Working through a minibinder for a Niabella beijingensis lipocalin

The target, a lipocalin family protein or possibly one domain of it: MNIYNNTMMIKKSLLSLSLVFIFFGCKKEADVADLLIGKWNYSARSYLVGVDKREQKEATDCTKKSFMELAAGGTFHRESYGDEVPNTGCQLSISDLKSYQYDAASKRLILTGGKSKENYKVISISKSKLVLQKLDEDGTLPPGELEYTYIR

The starting binder, 64 residues long: MTLEEAIERIEKVLDNNFGPNMPDRVLRLFFEVRILVHAGDPESIRRARELYPELLEAVREARQ

In silico complex, binder last:
């Protein structure tokens, strides 16, 4: 058995593989901030109901009118709709204008401009889908691990 | 009305009024009570009943 030839072959293959990983492994990390910009329509929420069990609740015909809109300049606009009885049908319940910042290192979306700071973790984002995890103002994760899903 | 039924009604109120804007205190109390009710053992149910009035107050305050 020729161990020297195998050892030199392995070393050359590992070096060549490393070079390939370096060139193909470079991925832009900044695209989340750009992807966040635009209007996002509320689609669903989910939370834990047991060990590793999540329940998802789809937005109703009314609550799906809710949205948030992030402008490139850092303005955050939100409208939330509800159909709380007794007799009024679907109505606007919240209309906010706030500032937002996205921290890429922590993947945190932070809203300011009201009485309290809102803190979210960006769980996933694509061109058409955004999942935010609701955190406490200080950044701790409450029980239930609530997530909001938005689409566009 | 059972505690389970009361929690389901509160969840519907939260869904209908707040959507993706549930206040932090409401969220913490709701999930804490809900987890205890789901656990279902007598100690958990007793604790859930102790917390339930605080949850109702938090919801009432947030709806103003």
């Amino acid at each position: 058995m020729n161990i020297y030839n195998n050892t030199m072959m392995i070393k050359k293959s590992l070096l060549s593989l490393s070079l390939v990983f370096i060139f193909f492994g470079c991925k832009k990390e900044a695209d989340v901030a750009d992807l966040l910009i635009g209007k996002w329509n509320y689609s669903a929420r989910s939370y834990l109901v047991g060990v590793d069990k999540r329940e998802q609740k789809e937005a109703t015909d009314c609550t799906k009118k809710s949205f948030m809109e992030l402008a490139a300049g850092g303005t955050f606009h939100r409208e939330s709709y509800g159909d709380e009885v007794p007799n009024t049908g679907c109505q606007l319940s919240i209309s906010d204008l706030k500032s937002y910042q996205y921290d890429a290192a922590s993947k945190r979306l932070i809203l300011t401009g009201g009485k309290s700071k809102e803190n979210y973790k960006v769980i996933s984002i694509s061109k058409s889908k955004l999942v935010l995890q609701k955190l406490d103002e200080d950044g701790t994760l409450p029980p239930g691990e609530l997530e909001y899903t938005y689409i566009r | 009305m059972t505690l389970e039924e009361a929690i389901e009604r509160i969840e519907k109120v939260l869904d209908n009024n707040f959507g993706p804007n549930m206040p932090d205190r409401v969220l913490r109390l709701f999930f804490e009570v809900r987890i205890l009710v789901h656990a279902g053992d007598p100690e958990s149910i007793r604790r859930a009943r102790e917390l339930y009035p605080e949850l109702l107050e938090a919801v009432r305050e947030a709806r103003q």

The site is mostly strands and their neighboring loops. The binder's first helix meets target R45, Y47 and E84, the following loop lies against target Y42, R78 and Y148, and the second helix reaches from target K134 and D136 to V49. Residues not labeled as the target's belong to the binder.

All structures and binding effects here are model predictions, not experimental findings. Each step changes the parent, meaning the best design so far, and is compared with it.

What does F31L do to target engagement? Probably it makes it much stronger. In the second helix, F31 touches target Y47, P143, G144 and L146, whereas leucine keeps only Y47. F30 now also reaches target Y47, and I35 reaches target V49, so the smaller side chain may let the helix settle better. L31 is carried forward.

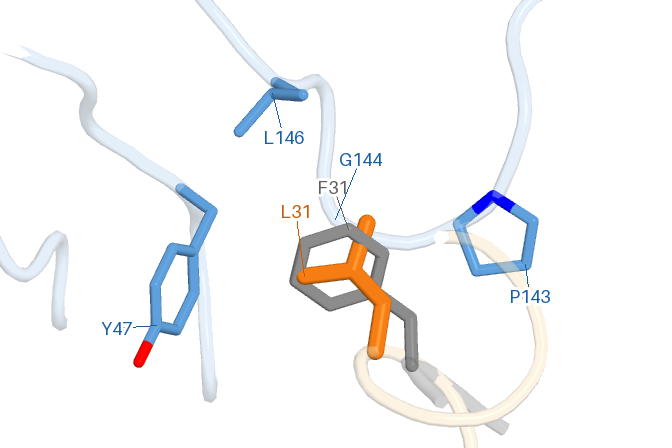
F31L with target Y47, P143, G144 and L146, showing the old side chain in gray, the new in orange and target residues in blue. Here and below, any dashes link polar atoms that lie close in one sampled model; the text counts only contacts that most of the models share.

Would the D15R variant be predicted to bind less well than the parent? Yes, far less well. D15, in the first helix, forms a salt bridge with target R45. With arginine, the binder cannot be placed reliably, plausibly because attraction has turned into repulsion between positive charges. D15 stays.

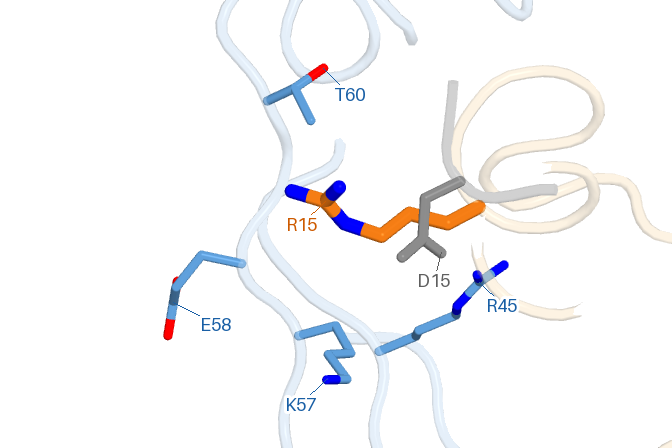
D15R with target R45, K57, E58 and T60.

Is N17L likely to make the binder stickier? Yes, likely stickier. Both side chains lie against target E84 at the end of the first helix, but leucine may better suit the nonpolar stem of that glutamate. Next door, N16 gains contact with target D83. L17 joins the parent.

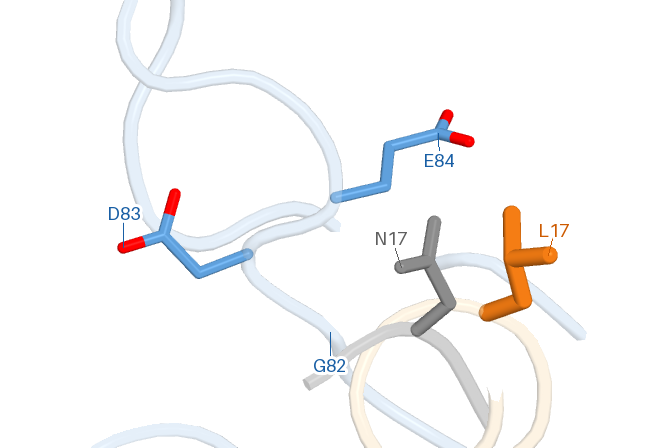
N17L with target G82, D83 and E84.

True or false: H38Y is predicted to weaken binding. True, and greatly. H38 rests against target V49 and K53 at the end of the second helix. Tyrosine finds no lasting contact, and I35 also loses target V49, suggesting that the larger ring fits poorly here. H38 is kept.

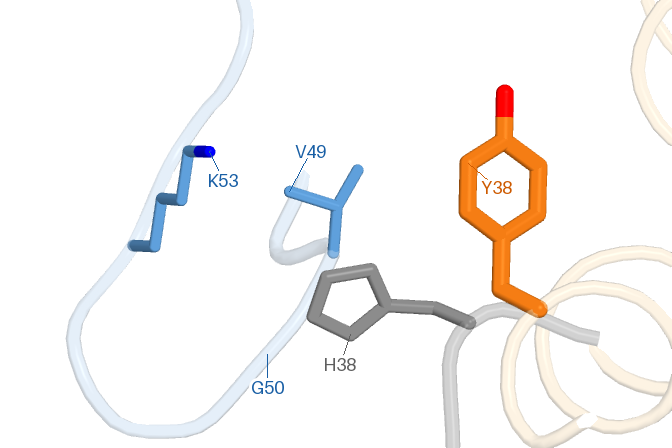
H38Y with target V49, G50 and K53.

Might the P20W variant be expected to bind more poorly? Yes, much poorer binding is expected. The loop residue P20 nestles against target Y42, S66 and Y148. Tryptophan retains only Y148, adding a backbone hydrogen bond to it, while N21 loses its bond to target R78. The bulky ring may disturb a loop that proline holds in shape. The change is dropped.

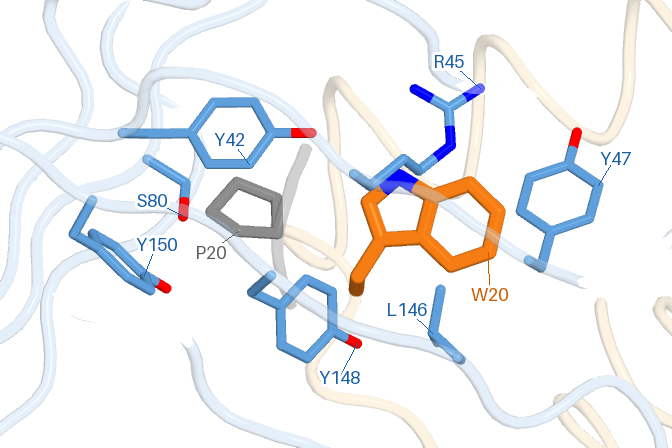
P20W with target Y42, R45, Y47, S80, L146, Y148 and Y150.

Predict the consequence of N21Y for engagement. Probably far weaker engagement. N21, also in the loop, hydrogen-bonds to target R78 and touches target I94. Tyrosine instead bonds to target Y150 and lies along target R78 and S80, while P20 loses target Y148. A small polar residue seems to fit better, and N21 remains.

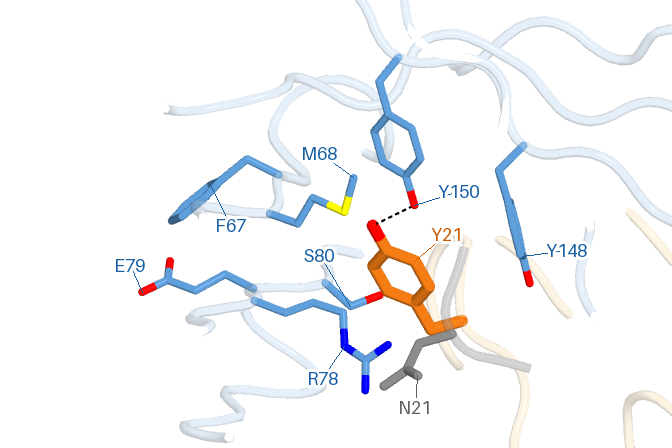
N21Y with target F67, M68, R78, E79, S80, Y148 and Y150.

Would N16K+D24Y be predicted to bind less well than the parent? Yes, by a wide margin. In the first helix, K16 stays against target D83, but the hydrogen bond now runs between backbones. In the second, Y24 bonds to target D136, removing a like-charge pairing but giving up D24's salt bridge to target K134. That loss may matter, though neither change is tested alone. Both are discarded.

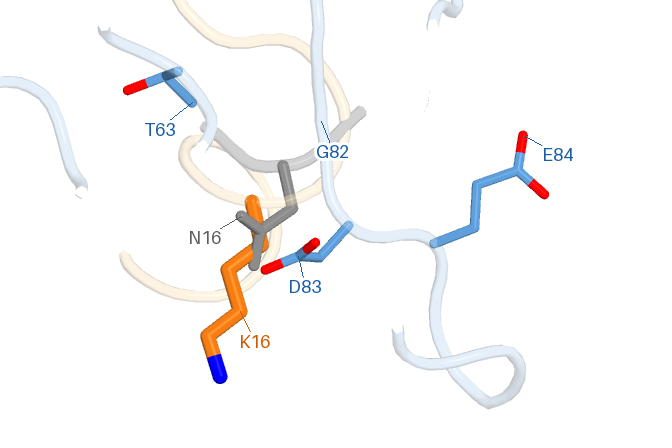
N16K with target T63, G82, D83 and E84.

Is K12Y likely to make the binder stickier? Yes, it probably does. K12, in the first helix, has no consistent partner. Tyrosine hydrogen-bonds to the backbone of target D83 and leans on target E84 and P86, while D15 gains a salt bridge to target K57. An idle position appears to become an anchor, and Y12 is adopted.

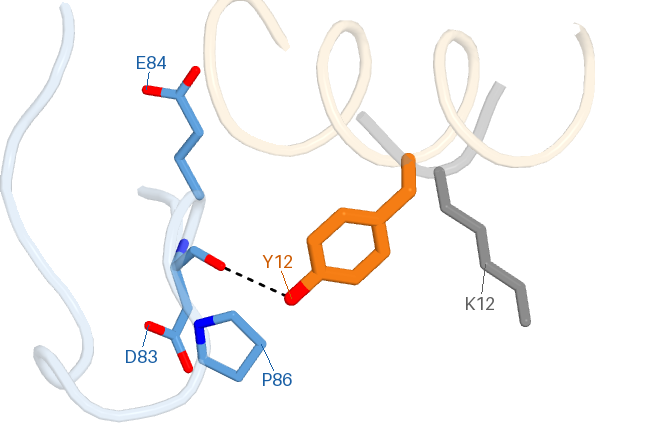
K12Y with target D83, E84 and P86.

True or false: P20M makes a weaker binder in the model. True, it is predicted to be weaker. Proline now sits against target Y42, Y148 and Y150. Methionine leaves Y148 but reaches target S66, F67 and R78, and its backbone bonds to R78. The wider reach may not repay the loss of proline's rigidity, so P20 stays.

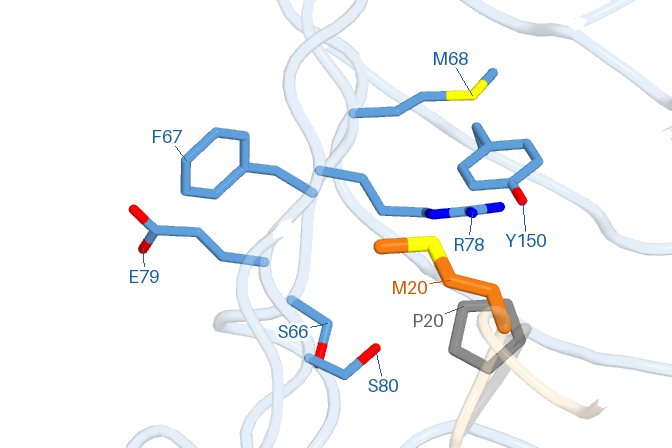
P20M with target S66, F67, M68, R78, E79, S80 and Y150.

Might H38E be expected to bind more poorly? No; binding should be similar. Glutamate preserves histidine's contacts with target V49 and K53 and adds a salt bridge to K53, while F30 loses target Y47. An exposed salt bridge may gain little over contact with water. The parent keeps H38.

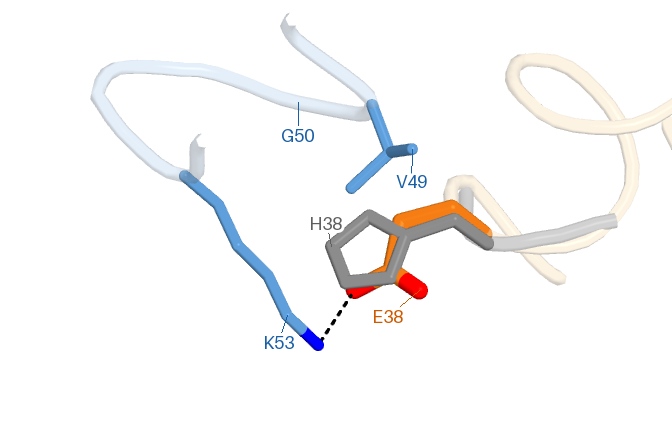
H38E with target V49, G50 and K53.

What follows from P20L? Probably weaker engagement. Leucine keeps proline's partners, adds target S66 and R78, and makes backbone hydrogen bonds to target R78 and S80. However, L17 loses its backbone bond to target S93, and N21 its bond to target R78. Replacing proline again seems to unsettle the neighbors, and the parent is unchanged.

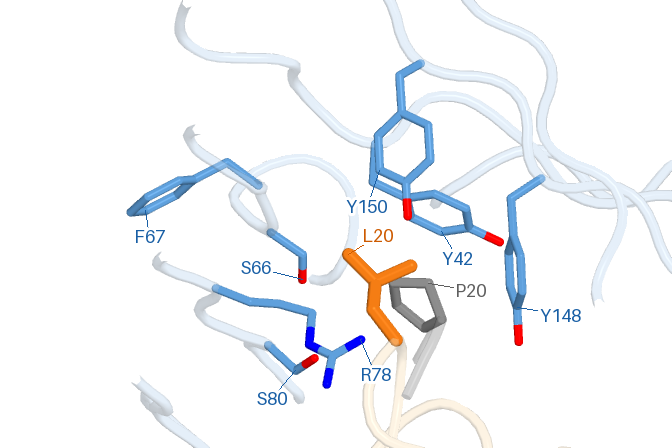
P20L with target Y42, S66, F67, R78, S80, Y148 and Y150.

Would the F18A variant be predicted to bind less well? Yes, far less well. F18, at the end of the first helix, hydrogen-bonds to target S80 through its backbone, and with alanine no dependable binding arrangement emerges. Alanine has the same backbone, so that contact alone does not explain the result; the ring may support the local structure. F18 is retained.

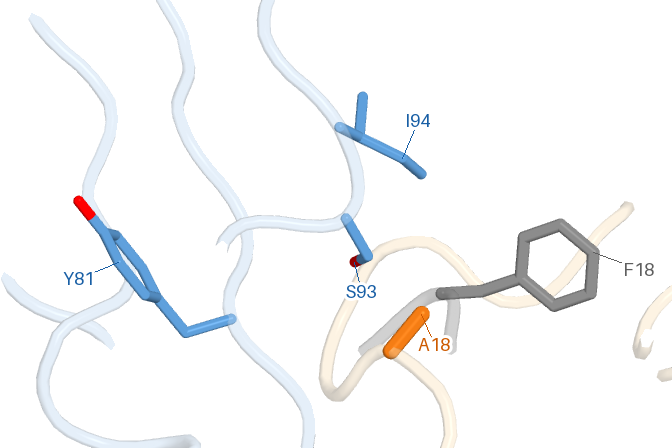
F18A with target Y81, S93 and I94.

Is R28H likely to make the binder stickier? No, binding is likely unchanged. In the second helix, R28 forms a salt bridge with target D136 and touches target P142. Histidine offers D136 a hydrogen bond instead and touches both target P142 and P143, apparently an even trade. R28 stays.

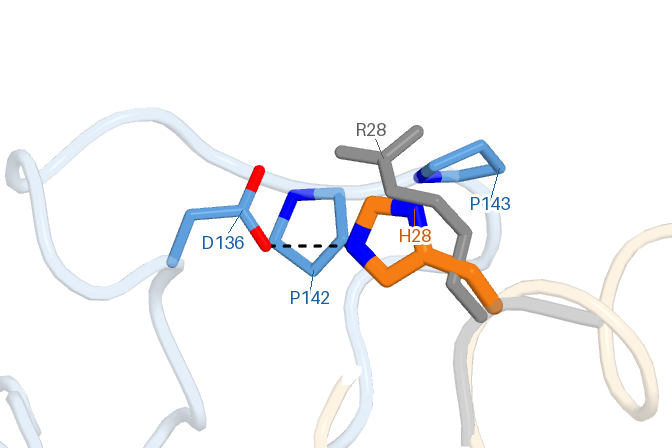
R28H with target D136, P142 and P143.

True or false: V13Y+P20M is predicted to weaken binding. True, and by a lot. In the first helix, Y13 adds a hydrogen bond to valine's contact with target E84, while M20 again spreads to target S66, F67 and R78. D15 loses its salt bridge to target K57. P20M alone does less harm, so V13Y probably adds to the cost in this pairing. Neither is kept.

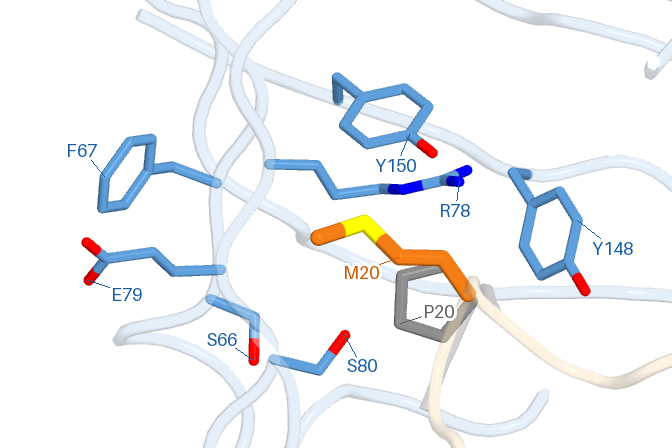
P20M with target S66, F67, R78, E79, S80, Y148 and Y150.

Might P20F+H38E be expected to bind more poorly? Yes, poorer binding is expected. F20 extends proline's contacts to target S66, F67, M68 and R78, and E38 again pairs with target K53, but N21 loses its hydrogen bond to target S80. Since H38E alone makes little difference, P20F is the likelier cause. The parent stands.

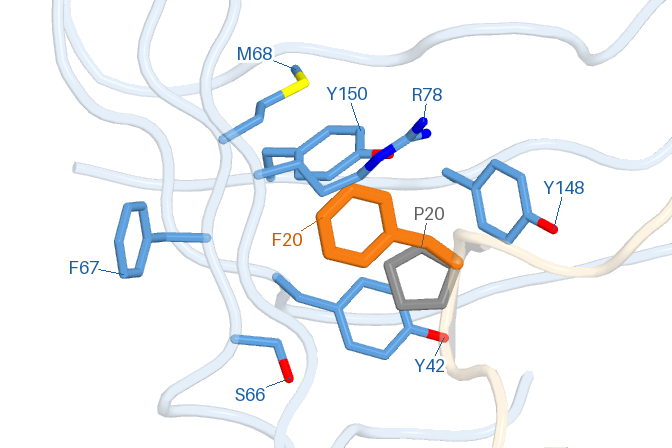
P20F with target Y42, S66, F67, M68, R78, Y148 and Y150.

Predict the effect of L17Y+L31V on engagement. Probably stronger engagement. Y17 keeps the backbone bond to target S93 and lays its ring against target E84, S93 and I94, while F18 also reaches I94. V31 only grazes target Y47, which leucine rests against. The broader contact at 17 is a plausible source of the gain, but the changes are not separated. Both enter the parent.

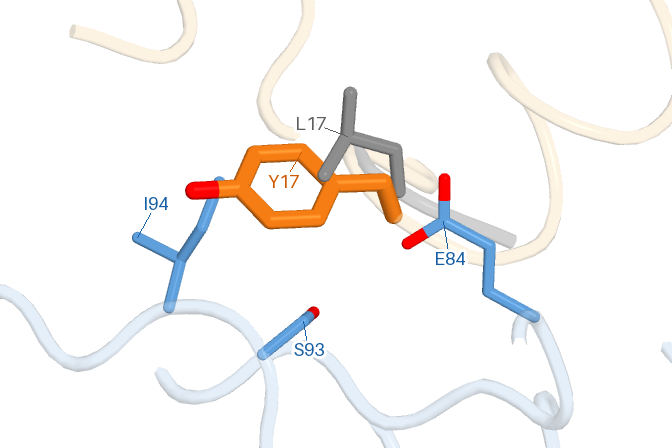
L17Y with target E84, S93 and I94.

Would the R34Y variant be predicted to bind less well than the parent? Yes, less well. From the second helix, R34 lies along target Y47, hydrogen-bonds to it and forms a salt bridge with target E55. Tyrosine bonds to E55 and touches target V49, but abandons Y47. Arginine's length and charge seem to serve both partners better, so R34 remains.

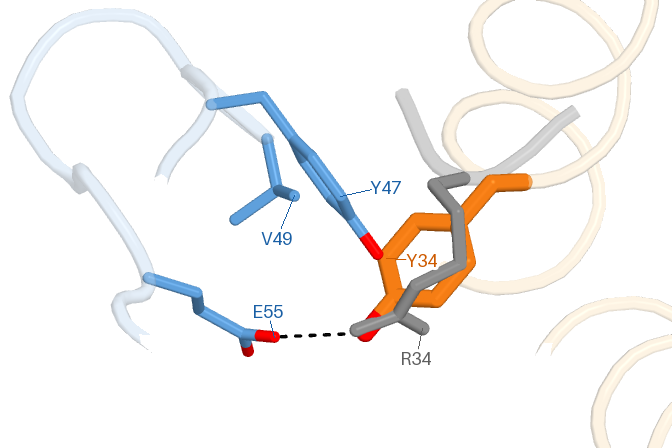
R34Y with target Y47, V49 and E55.

Is Y17G likely to make the binder stickier? No, likely far less sticky. Glycine gives up the contacts with target E84, S93 and I94 and merely brushes target G82 and D83. Y12 also loses its bond to target D83, suggesting that the ring helps seat this part of the helix. Y17 stays.

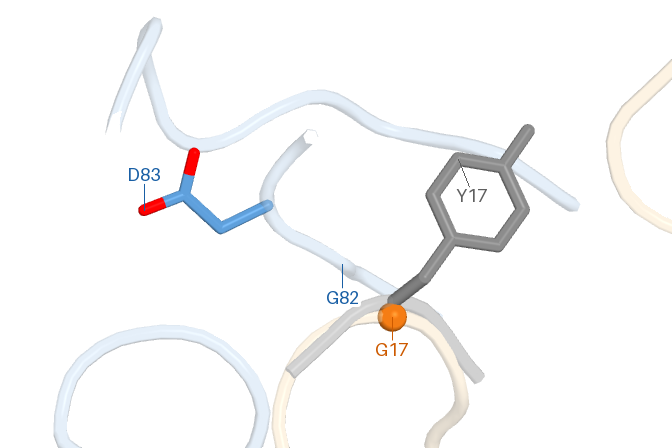
Y17G with target G82 and D83, with the old binder laid onto the new pose.

True or false: Y17V is predicted to weaken binding. True, the expected loss is large. Valine touches target E84 but not S93 or I94, and both Y12 and N16 lose their side-chain bonds to the backbone of target D83. Nonpolar character alone seems insufficient without the reach of a longer side chain. Y17 is kept.

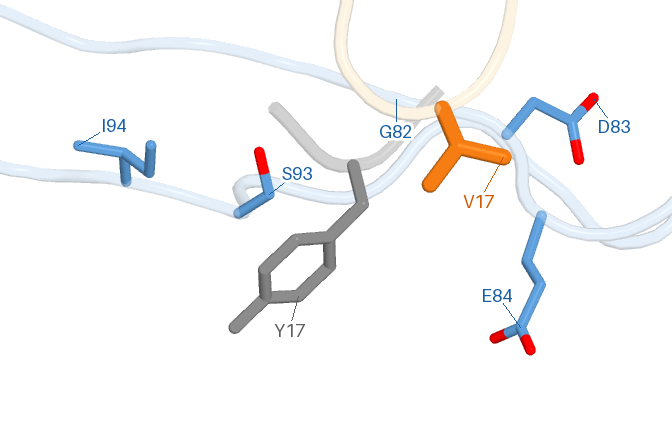
Y17V with target G82, D83, E84, S93 and I94.

The best design overall differs from the start by K12Y+N17Y+F31V. It is predicted to bind far better, and its interface is modelled with confidence.

Its sequence is: MTLEEAIERIEYVLDNYFGPNMPDRVLRLFVEVRILVHAGDPESIRRARELYPELLEAVREARQ

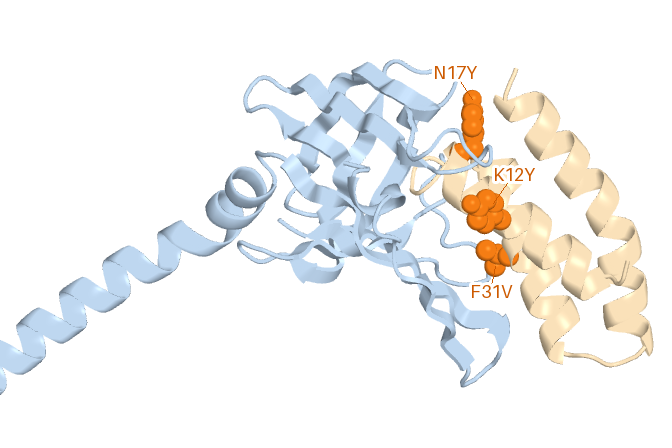
The final complex, with the target in pale blue, the binder in pale orange and side chains that differ from the start as orange spheres.

For this target, the predictions favor a first helix with tyrosines at 12 and 17, the former bonding to the backbone of target D83 and the latter spanning target E84, S93 and I94. They favor an acid at 15, which joins E11 in facing target R45 and K57, and a phenylalanine at 18. The loop does best with proline at 20, against the target's tyrosines, and a small polar asparagine at 21, beside target R78.

On the second helix, they favor an aliphatic residue smaller than phenylalanine at 31 and arginine at 34 for target Y47 and E55. D24 pairs with target K134, though its own contribution is not isolated. Arginine or histidine serves at 28, and histidine or glutamate at 38. The predictions argue against a positive charge at 15, small side chains at 17 or 18, larger replacements for P20, and tyrosine at 21, 34 or 38, even where such changes bring new contacts.